User: The target is a lipase family protein from Mycobacteriales, with this sequence: MTDFQGTEAPGRLPYLQPIPQAHAVLDAARAAISVGAVDRRAPVGIWGYSQGGGAAAAAAEQAKSYAPELNIRGSVVGAPPTNPARTMMFNEGKLAAGVIGYFVNGVRAEYPQLAPKIDAKLNSQGRDFLRKTAGECLVGSVVGHYFRSTKGMTVSGRPLIEELASDPEINSVFQSFVMGRTAPSHPVLLMQNVNDDVVPADDANATADAWKRGGTNVARANINTPSLPSIGHTVGLVTGNIAVNWLAGRLTQ

The starting binder is a 125-residue nanobody: DVQLVESGGGLVQPGGSLRLSCAASGFIFSLYIQGWFRQAPGKEREFIGAINNGDGSTYYAISERGRFTISRDNSKNTLYLQMNSLRPEDTAVYYCAAGFFYTSPYSSEDYYSYWGQGTLVTVSS

Co-folded model of the target and the binder:
């Protein structure tokens, strides 16, 4: 689980921003070493679910280049949104549609040069949507934006993510978020419900396949339950024992 | 409003050929991968193949054995399926679909947000 707790500034949350999330995960392990909480050679495991699963996946990809001194023994990535723009389109008009606002706010914050282009595509409802989702937690987002379509939020009447992707500069940034291009140098466990209705399982499977082609030892622990709105995604949280046991095995080797 | 309208289905003899069309409107065609699926009576819908809107590369289910060709005309927002050497087991309703694209090809229906109503192809021996 990545440390997004304690983020209190509204409107600047780095939702689904792979590089900042990867650095935050890896720097947390560095901080524990620097304050003497653990030995610098201590085995390290990475684990996250949903947004945290995306952060864990990004951290796994960047560990060798960003924090080569860390003794990383394994990563567990649960229901990871490894193609964030695709994940957002998957949620268009669905129960968790509010996460689209989190994502766009994150892009605006991390790429301030894009903010005028993003803002130019919004009507007043879209500006209001971004403002409201900047201050909401995930639960409040689901309740406040249940099955909401973003078509009414753009000047063009197209879904917000499609409209943003039509700009070549914004599209290039969205494409840069896609994971799978850098194979982790340590074993990875992918955990997900194959019927996840918030984070499409096939995106994670495509990323895992790309990692395997790059030489990563990738294991999979799937569950297969019927999917109801958001239930298919939240059911994956009950697999924590599998994650802990797998990591414990990696950390004692 | 998004529409995908298949046409060109019908009755054909074994060994024959048929070309299906799918006219698309209501979305930015260049941002979507387009694919073909089919559903035979009493069976699950199965993936035939897809075409990447970026570089135009195509992906086919192994079961097609090279008899089917996917193409498109971006100026007309139209997807095509050329089917050759047709067999009775190709009898099915054929669907076109469009999914928002940024990754490797997907055979899963979950990645296709827009679907046509289908066109019936009957291969009668």
């Amino acid at each position: 689980m990545t440390d997004f707790q304690g983020t209190e500034a509204p409107g600047r949350l780095p939702y689904l921003q792979p590089i900042p999330q990867a650095h935050a995960v890896l720097d947390a392990a560095r901080a524990a070493i620097s304050v003497g909480a653990v030995d610098r050679r201590a085995p390290v495991g990475i684990w996250g679910y949903s947004q945290g699963g995306g952060a864990a996946a990004a951290a796994a990809e960047q560990a060798k280049s960003y924090a080569p001194e860390l003794n990383i023994r394994g990563s567990v990535v649960g229901a990871p949104p490894t193609n964030p723009a695709r994940t957002m389109m998957f949620n268009e008009g669905k129960l968790a549609a509010g996460v689209i606002g989190y994502f766009v706010n994150g892009v605006r914050a991390e790429y301030p040069q894009l903010a005028p282009k993003i803002d130019a595509k919004l009507n007043s409802q879209g500006r209001d949507f971004l403002r409201k989702t900047a201050g909401e937690c995930l639960v409040g987002s689901v309740v406040g934006h249940y099955f909401r379509s973003t078509k009414g939020m753009t000047v063009s009447g197209r879904p917000l993510i499609e409209e943003l992707a039509s700009d070549p500069e914004i599209n290039s940034v969205f494409q840069s978020f896609v994971m799978g291009r850098t194979a982790p140098s340590h074993p990875v466990l992918l955990m997900q419900n194959v019927n996840d209705d918030v984070v499409p399982a096939d995106d994670a499977n495509a990323t895992a396949d790309a990692w395997k082609r790059g030489g990563t030892n990738v294991a999979r622990a799937n569950i297969n339950t019927p999917s109801l709105p958001s239930i298919g995604h939240t059911v994956g949280l009950v697999t924590g024992n599998i994650a802990v046991n797998w990591l414990a095995g990696r950390l004692t080797q | 409003d998004v529409q995908l309208v298949e046409s060109g289905g019908g009755l054909v003899q074994p060994g024959g050929s048929l070309r299906l069309s799918c006219a698309a409107s209501g979305f930015i065609f260049s941002l979507y991968i387009q694919g073909w699926f089919r559903q035979a009576p009493g069976k699950e819908r199965e993936f035939i193949g897809a075409i990447n809107n970026g570089d135009g590369s195509t992906y086919y289910a192994i079961s097609e054995r090279g008899r089917f060709t996917i193409s498109r005309d971006n100026s007309k927002n139209t997807l095509y399926l050329q089917m050759n050497s047709l067999r009775p087991e190709d009898t099915a309703v054929y669907y076109c679909a469009a999914g928002f694209f940024y990754t490797s090809p997907y055979s899963s229906e979950d990645y296709y947000s827009y679907w046509g109503q289908g066109t019936l192809v009957t291969v009668s021996s």

How does it sit on the target?

Expert: It uses two loops, with residues numbered sequentially along each chain. In CDR1, binder I28, L31 and Y32 gather around target E162. In CDR3, binder F100 rests on a largely nonpolar patch including target A85, M89 and I161, while binder Y102 reaches target N171, Q175 and V178. Binder Y106, D110 and Y111 meet a charged region around target R86, D202 and D203.

All structures and binding outcomes here are computational estimates, not measurements. Each design edits the reference, meaning the best binder so far, and is compared with it.

User: Tell me if Y32N with Y114N compromises binding.

Expert: Yes, predicted binding is compromised. Binder Y32 packs against target E162 and hydrogen-bonds to it, while binder Y114 only grazes target P159 and E162. The design cannot be placed reliably, so its contacts are unknown. Asparagine may be too short to replace Y32, but either edit could be responsible.

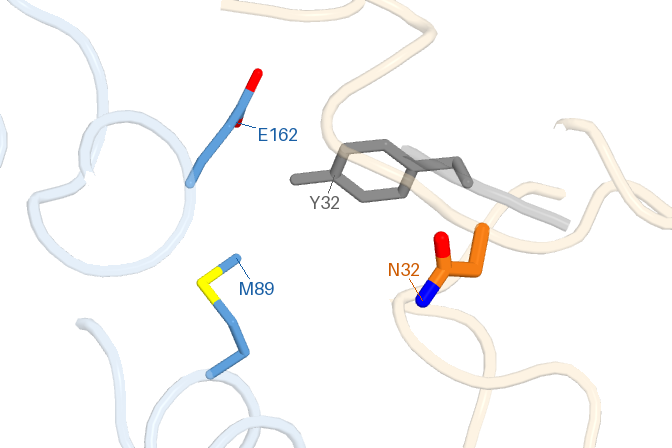
Y32N is overlaid on the reference pose, with the old side chain gray, the new one orange, and target M89 and E162 blue. Here and below, any dashes link polar atoms that lie close in one sampled model; the text goes by what most predictions agree on, which may be fewer bonds.

User: State how Y32M with Y102M alters the interaction.

Expert: The predicted interaction is diminished, and no dependable pose emerges. Methionine lacks the hydroxyl these tyrosines offer to target E162 and N171, respectively. That is a possible cost, though the two edits cannot be separated.

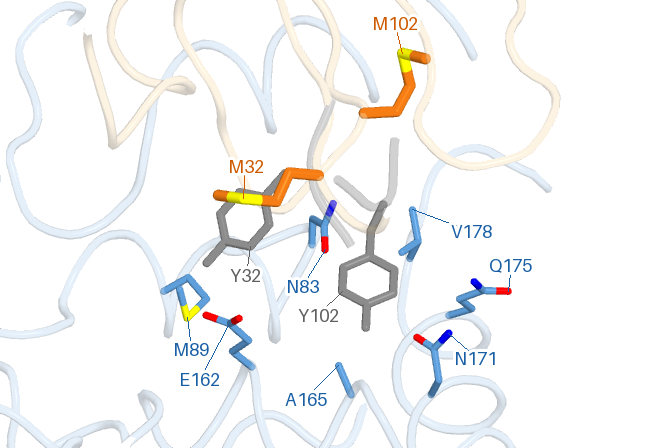
Y102M and Y32M are overlaid on the reference pose near target E162, N171 and Q175.

User: Is combining F27H, L31I, Y102T and T103Q likely to harm binding?

Expert: Yes, it is predicted to be harmful. In the reference, binder L31 lies against target E162 and A165, and binder Y102 against target Q175 and V178; the other two positions make only glancing contact. With four edits and an uncertain pose, the cause is unresolved.

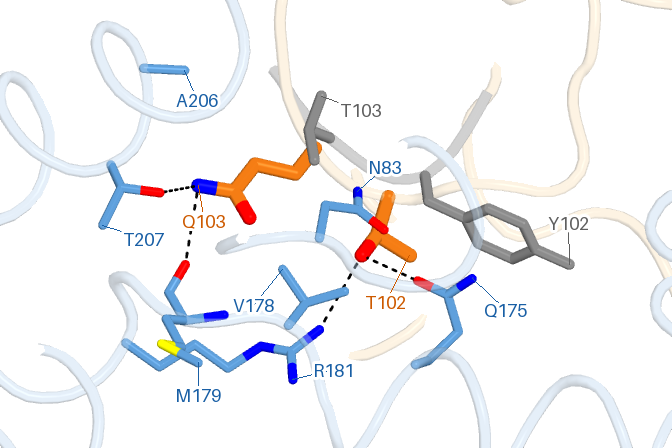
Y102T and T103Q appear with target Q175, V178 and R181.

User: Tell me if F27V, S108R, Y111W and S113A together compromise binding.

Expert: Yes, modelled binding is weaker, with no trustworthy placement. Of these binder residues, Y111 is the most engaged, packing against target R86, P200 and D202 and hydrogen-bonding to the backbone of target D202 and D203. Tryptophan is bulkier and lacks the hydroxyl, so it may fit poorly, though the other edits could contribute.

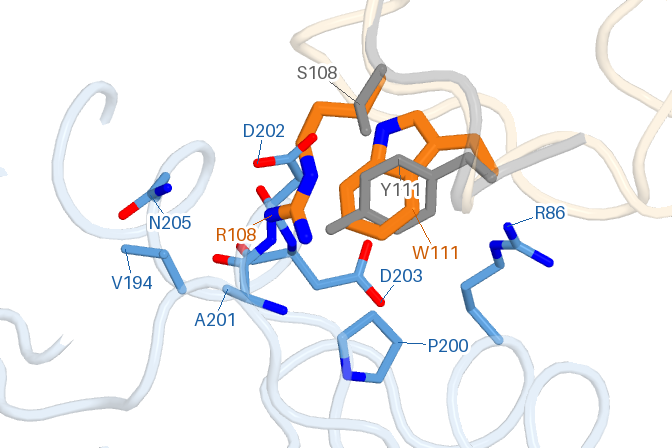
Y111W and S108R are overlaid on the reference pose near target R86, D202 and D203.

User: How does Y111W with S113Y alter the interaction?

Expert: The computed interaction is diminished, and the new contacts are uncertain. Binder S113 only brushes target R86, and tyrosine adds considerable bulk there. A second loss involving Y111W suggests that position prefers tyrosine, without isolating the effect.

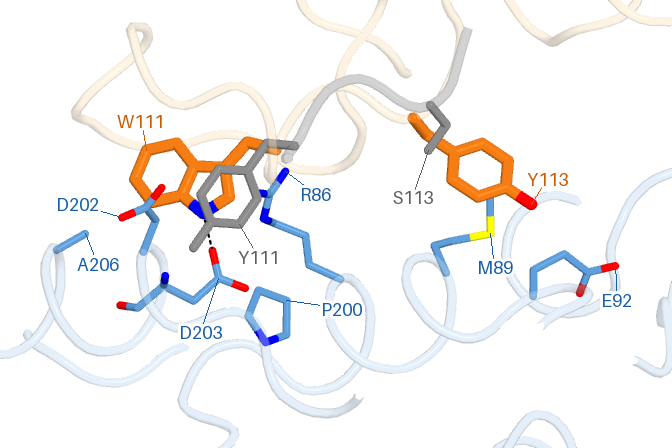
Y111W and S113Y appear with target R86, M89 and D202.

User: Are F27H, L31N, Y102H and Y111M together likely to be harmful?

Expert: Yes, harm is predicted. The design has no reliable pose. L31N puts a polar amide where leucine meets target E162 and A165, and Y111M removes the ring lying against target R86. Both could cost packing, but no single edit can be blamed.

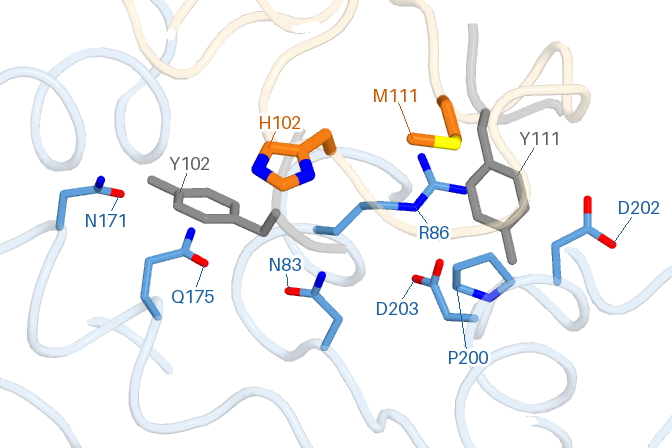
Y102H and Y111M appear with target R86, N171 and D202.

User: Tell me if I28T alone compromises binding.

Expert: Yes, binding is expected to weaken. Binder I28 packs against target R158 and E162, and its backbone hydrogen-bonds to the latter. The new pose is uncertain, but smaller, more polar threonine probably covers the carbon stretches of those charged side chains less well.

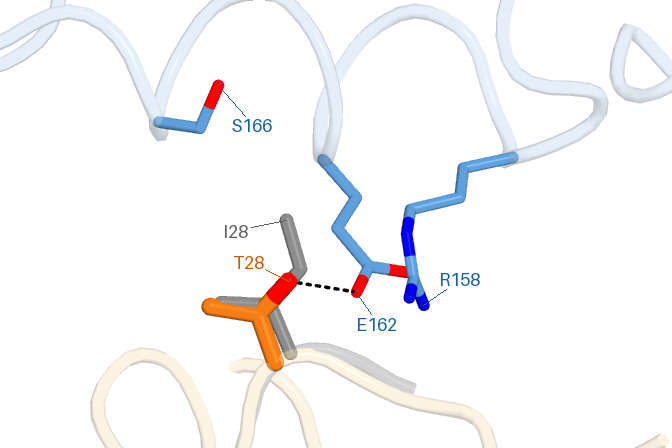
I28T appears with target R158, E162 and S166.

User: State how I28T with Y102G alters the interaction.

Expert: The modelled interaction is diminished, again without a settled pose. Glycine removes the side chain that reaches target N171, Q175 and V178. However, I28T is already unfavorable alone, so this says little about Y102G.

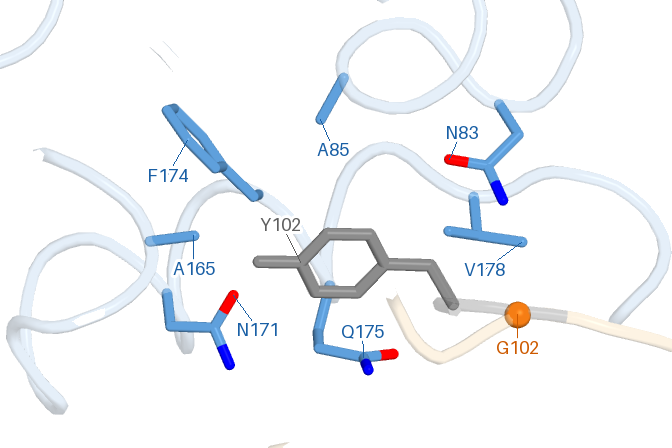
Y102G appears with target N171, Q175 and V178.

User: Is F27N likely to harm binding?

Expert: Yes, it is predicted to be harmful. The contacts don't explain this, since binder F27 only skims target E162 and the design cannot be placed with confidence. The phenylalanine may instead support the shape of CDR1.

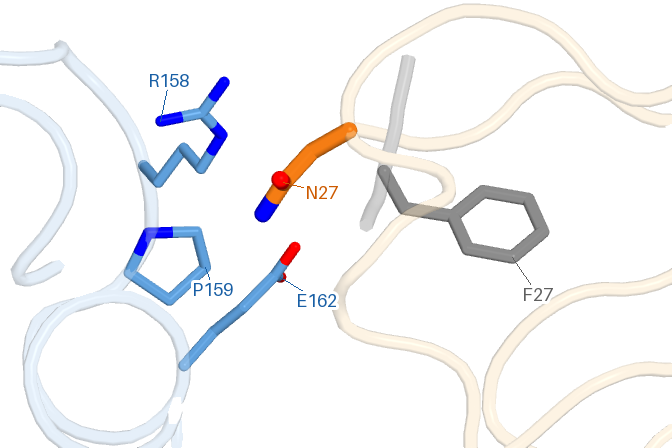
F27N is overlaid on the reference pose near target R158, P159 and E162.

User: Tell me if Y32E compromises binding.

Expert: Yes, predicted binding is compromised, so the starting design remains the reference. Binder Y32 offers target E162 a ring for packing and a hydrogen-bond donor. Glutamate offers neither and may repel that acidic partner, although there is no firm pose to confirm this.

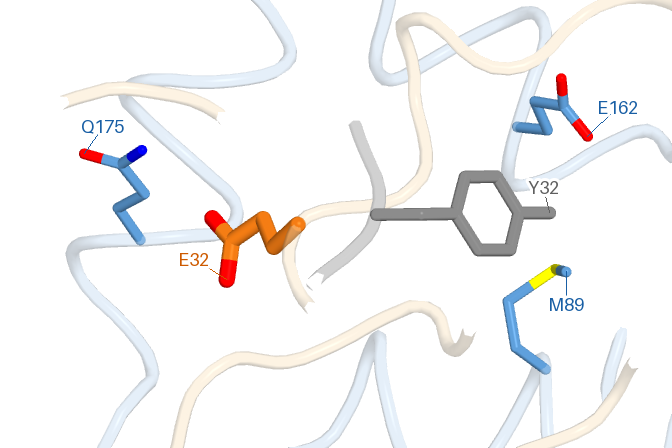
Y32E is overlaid on the reference pose with target M89, E162 and Q175.

User: State how Y102T alone alters the interaction.

Expert: The predicted interaction is enhanced, and this design becomes the reference. Threonine gives up tyrosine's hydrogen bond to target N171 and its packing against target Q175 and V178, merely grazing target R86. Meanwhile, binder F101 gains packing against target F174. The smaller residue may let the loop settle with its aromatic neighbor against the target. The earlier four-edit design containing Y102T hides this benefit.

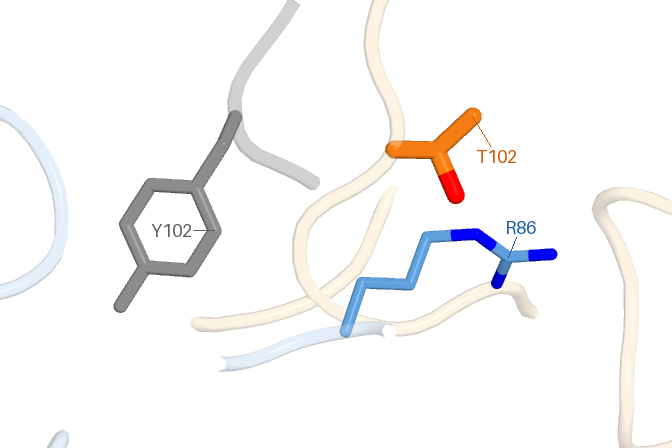
Y102T appears with target R86, with the old binder overlaid on the new pose.

User: Is T102G with D110R likely to be harmful?

Expert: No, it is predicted to be roughly neutral, and the reference stays. Binder G102, like threonine, hardly contacts the target. Binder D110 makes a backbone hydrogen bond to target R86 but sits near the like-charged target D202. Arginine instead packs against target F90 and N195 and hydrogen-bonds to the backbone of target V194. Binder F101 loses its packing against target F174, so gains and losses may cancel.

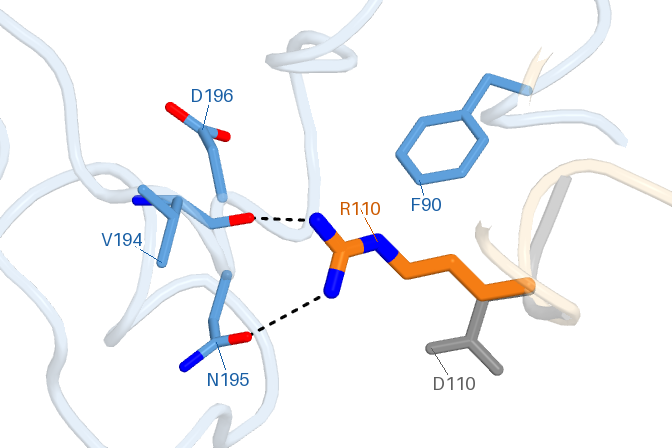
D110R appears with target F90, V194 and N195, with the old binder overlaid on the new pose.

User: Tell me if I33A, T102G, Y106S and D110R together compromise binding.

Expert: They don't; predicted binding strengthens, and all four carry forward. Binder Y106 has no stable contact in the Y102T reference, whereas serine packs against target D202 and hydrogen-bonds to it. Binder R110 hydrogen-bonds to target N195 and the backbone of target V194. Binder position 102 still only grazes the target, and position 33 has no lasting contact before or after. Since T102G with D110R is about neutral, the gain seems to need Y106S, I33A or both.

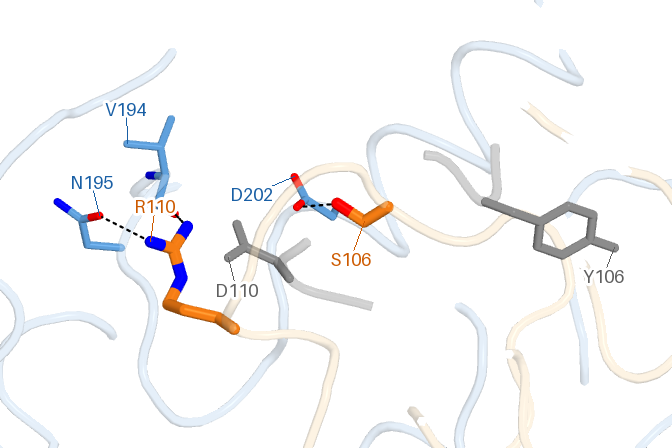
D110R and Y106S appear with target V194, N195 and D202.

User: How does I28A with R110K alter the interaction?

Expert: The computed interaction is greatly diminished, with no credible pose. Alanine removes most of the side chain covering target R158 and E162, echoing I28T. Lysine keeps the charge but may not reproduce arginine's hydrogen bonds to target V194 and N195. Each edit's share is unknown.

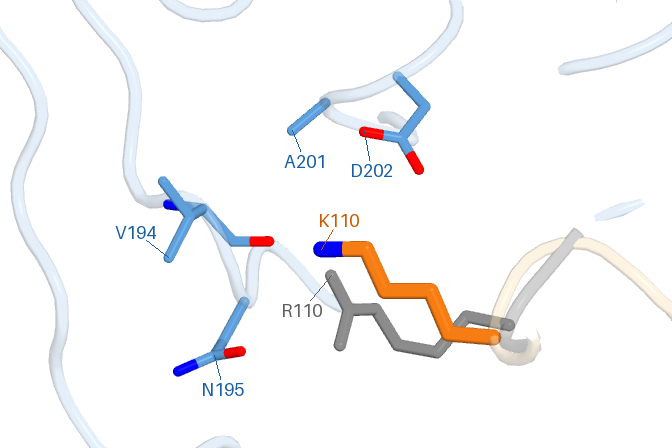
R110K is overlaid on the reference pose near target V194, N195 and D202.

User: Is S104Y with R110D likely to harm binding?

Expert: No, a large benefit is predicted, and this becomes the reference. Binder S104 only brushes target A206, whereas tyrosine spreads across target V178, G180, R181 and A210. Binder L31, Y59 and F101 also gain packing against target S166, R213 and V178, respectively. Restoring binder D110 trades arginine's hydrogen bonds for a like charge near target D202, and binder S106 loses its bond to that residue. The ring's added packing is the likelier source of the gain, though S104Y is not tested alone.

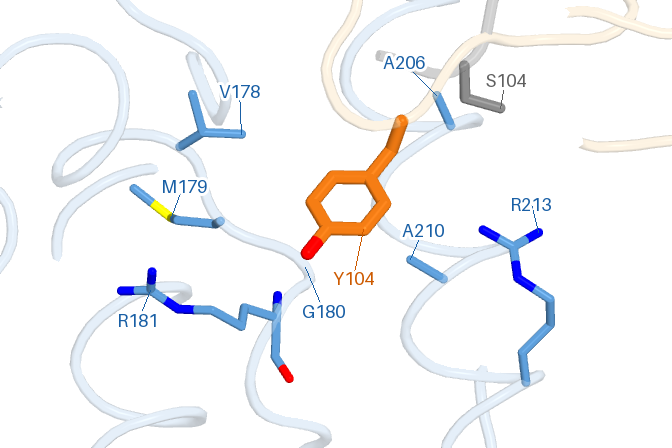
S104Y appears with target V178, G180, R181 and A210.

User: Tell me if D110T compromises binding.

Expert: No, predicted binding is about the same, so the reference keeps D110. Threonine replaces the like-charge pairing with a hydrogen bond to target D202. Binder Y111 gains a backbone hydrogen bond to target D202 but loses packing against target D203. These changes may offset one another, or the repulsion may cost little.

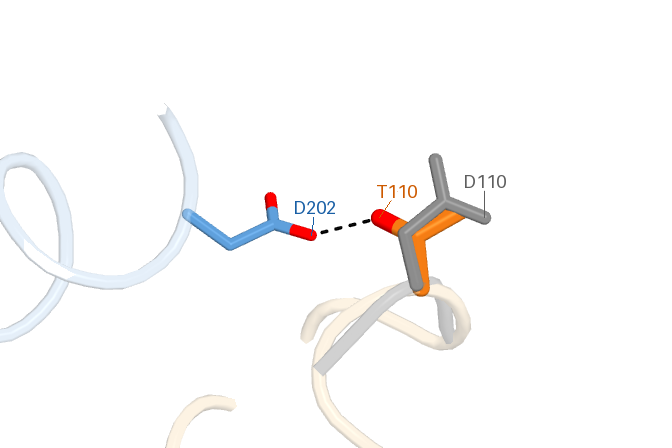
D110T appears with target D202.

User: State how F100M, Y104D, D110R and Y111H together alter the interaction.

Expert: The modelled interaction is greatly diminished, and the pose shifts. Binder M100 keeps only target R86 from phenylalanine's broad patch. Binder D104 and R110 make no lasting contact, and binder H111 just grazes target D202. Binder F101 now packs against target R86, M89 and I161 but loses its backbone bond to target N83, while binder L31 and Y59 lose target S166 and R213. Replacing three large aromatic side chains probably removes the packing that holds CDR3 in place, though their separate effects are unknown.

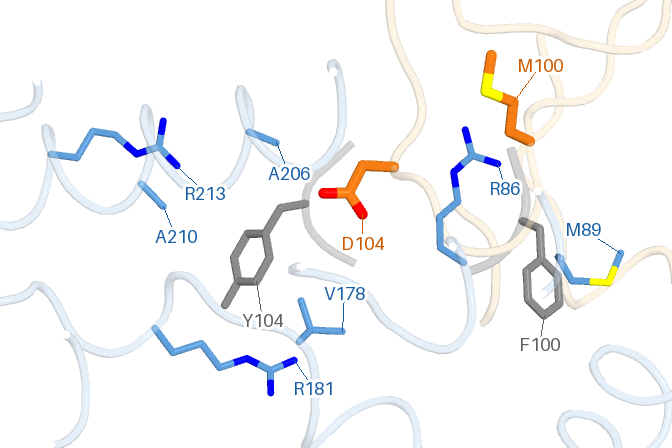
F100M and Y104D appear with target R86, M89, V178 and R181.

User: Which design is best overall?

Expert: The one produced by S104Y with R110D, which is predicted to bind far better than the start and has a confidently modelled interface. Its net edits are I33A, Y102G, S104Y and Y106S.

Its sequence is: DVQLVESGGGLVQPGGSLRLSCAASGFIFSLYAQGWFRQAPGKEREFIGAINNGDGSTYYAISERGRFTISRDNSKNTLYLQMNSLRPEDTAVYYCAAGFFGTYPSSSEDYYSYWGQGTLVTVSS

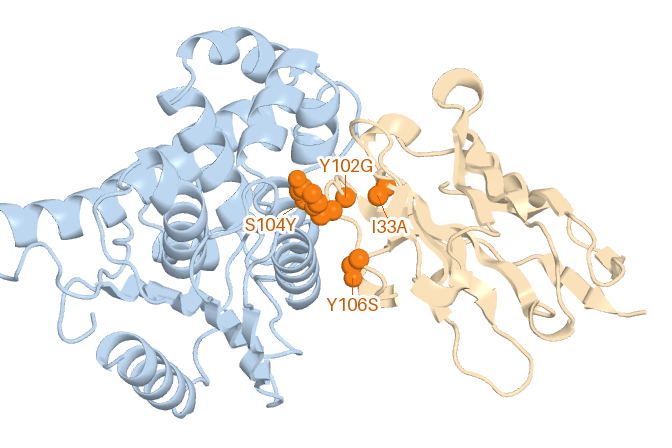
The whole final complex shows the target in pale blue and the binder in pale orange, with side chains that differ from the start as orange spheres.

User: What does this target want from a binder?

Expert: The predictions favor broad aromatic packing from CDR3: binder F100 on target A85, M89 and I161; binder F101 on target F174 and V178; binder Y104 across target V178, R181 and A210; and binder Y111 against target R86 and D202. In CDR1, they favor nonpolar I28 and L31 and hydrogen-bonding Y32 around target E162, with F27 retained.

Binder position 102 does best small, while the hydroxyl-bearing binder residues T103 and S108 hydrogen-bond to target Q175 and D202. Binder position 110 accepts aspartate, threonine or, in some combinations, arginine, and extra hydrogen bonds there do not guarantee a gain.

The predictions argue against shrinking binder I28, making binder F27 small and polar, placing an acid at binder position 32, or replacing several of the contacting aromatic residues at once.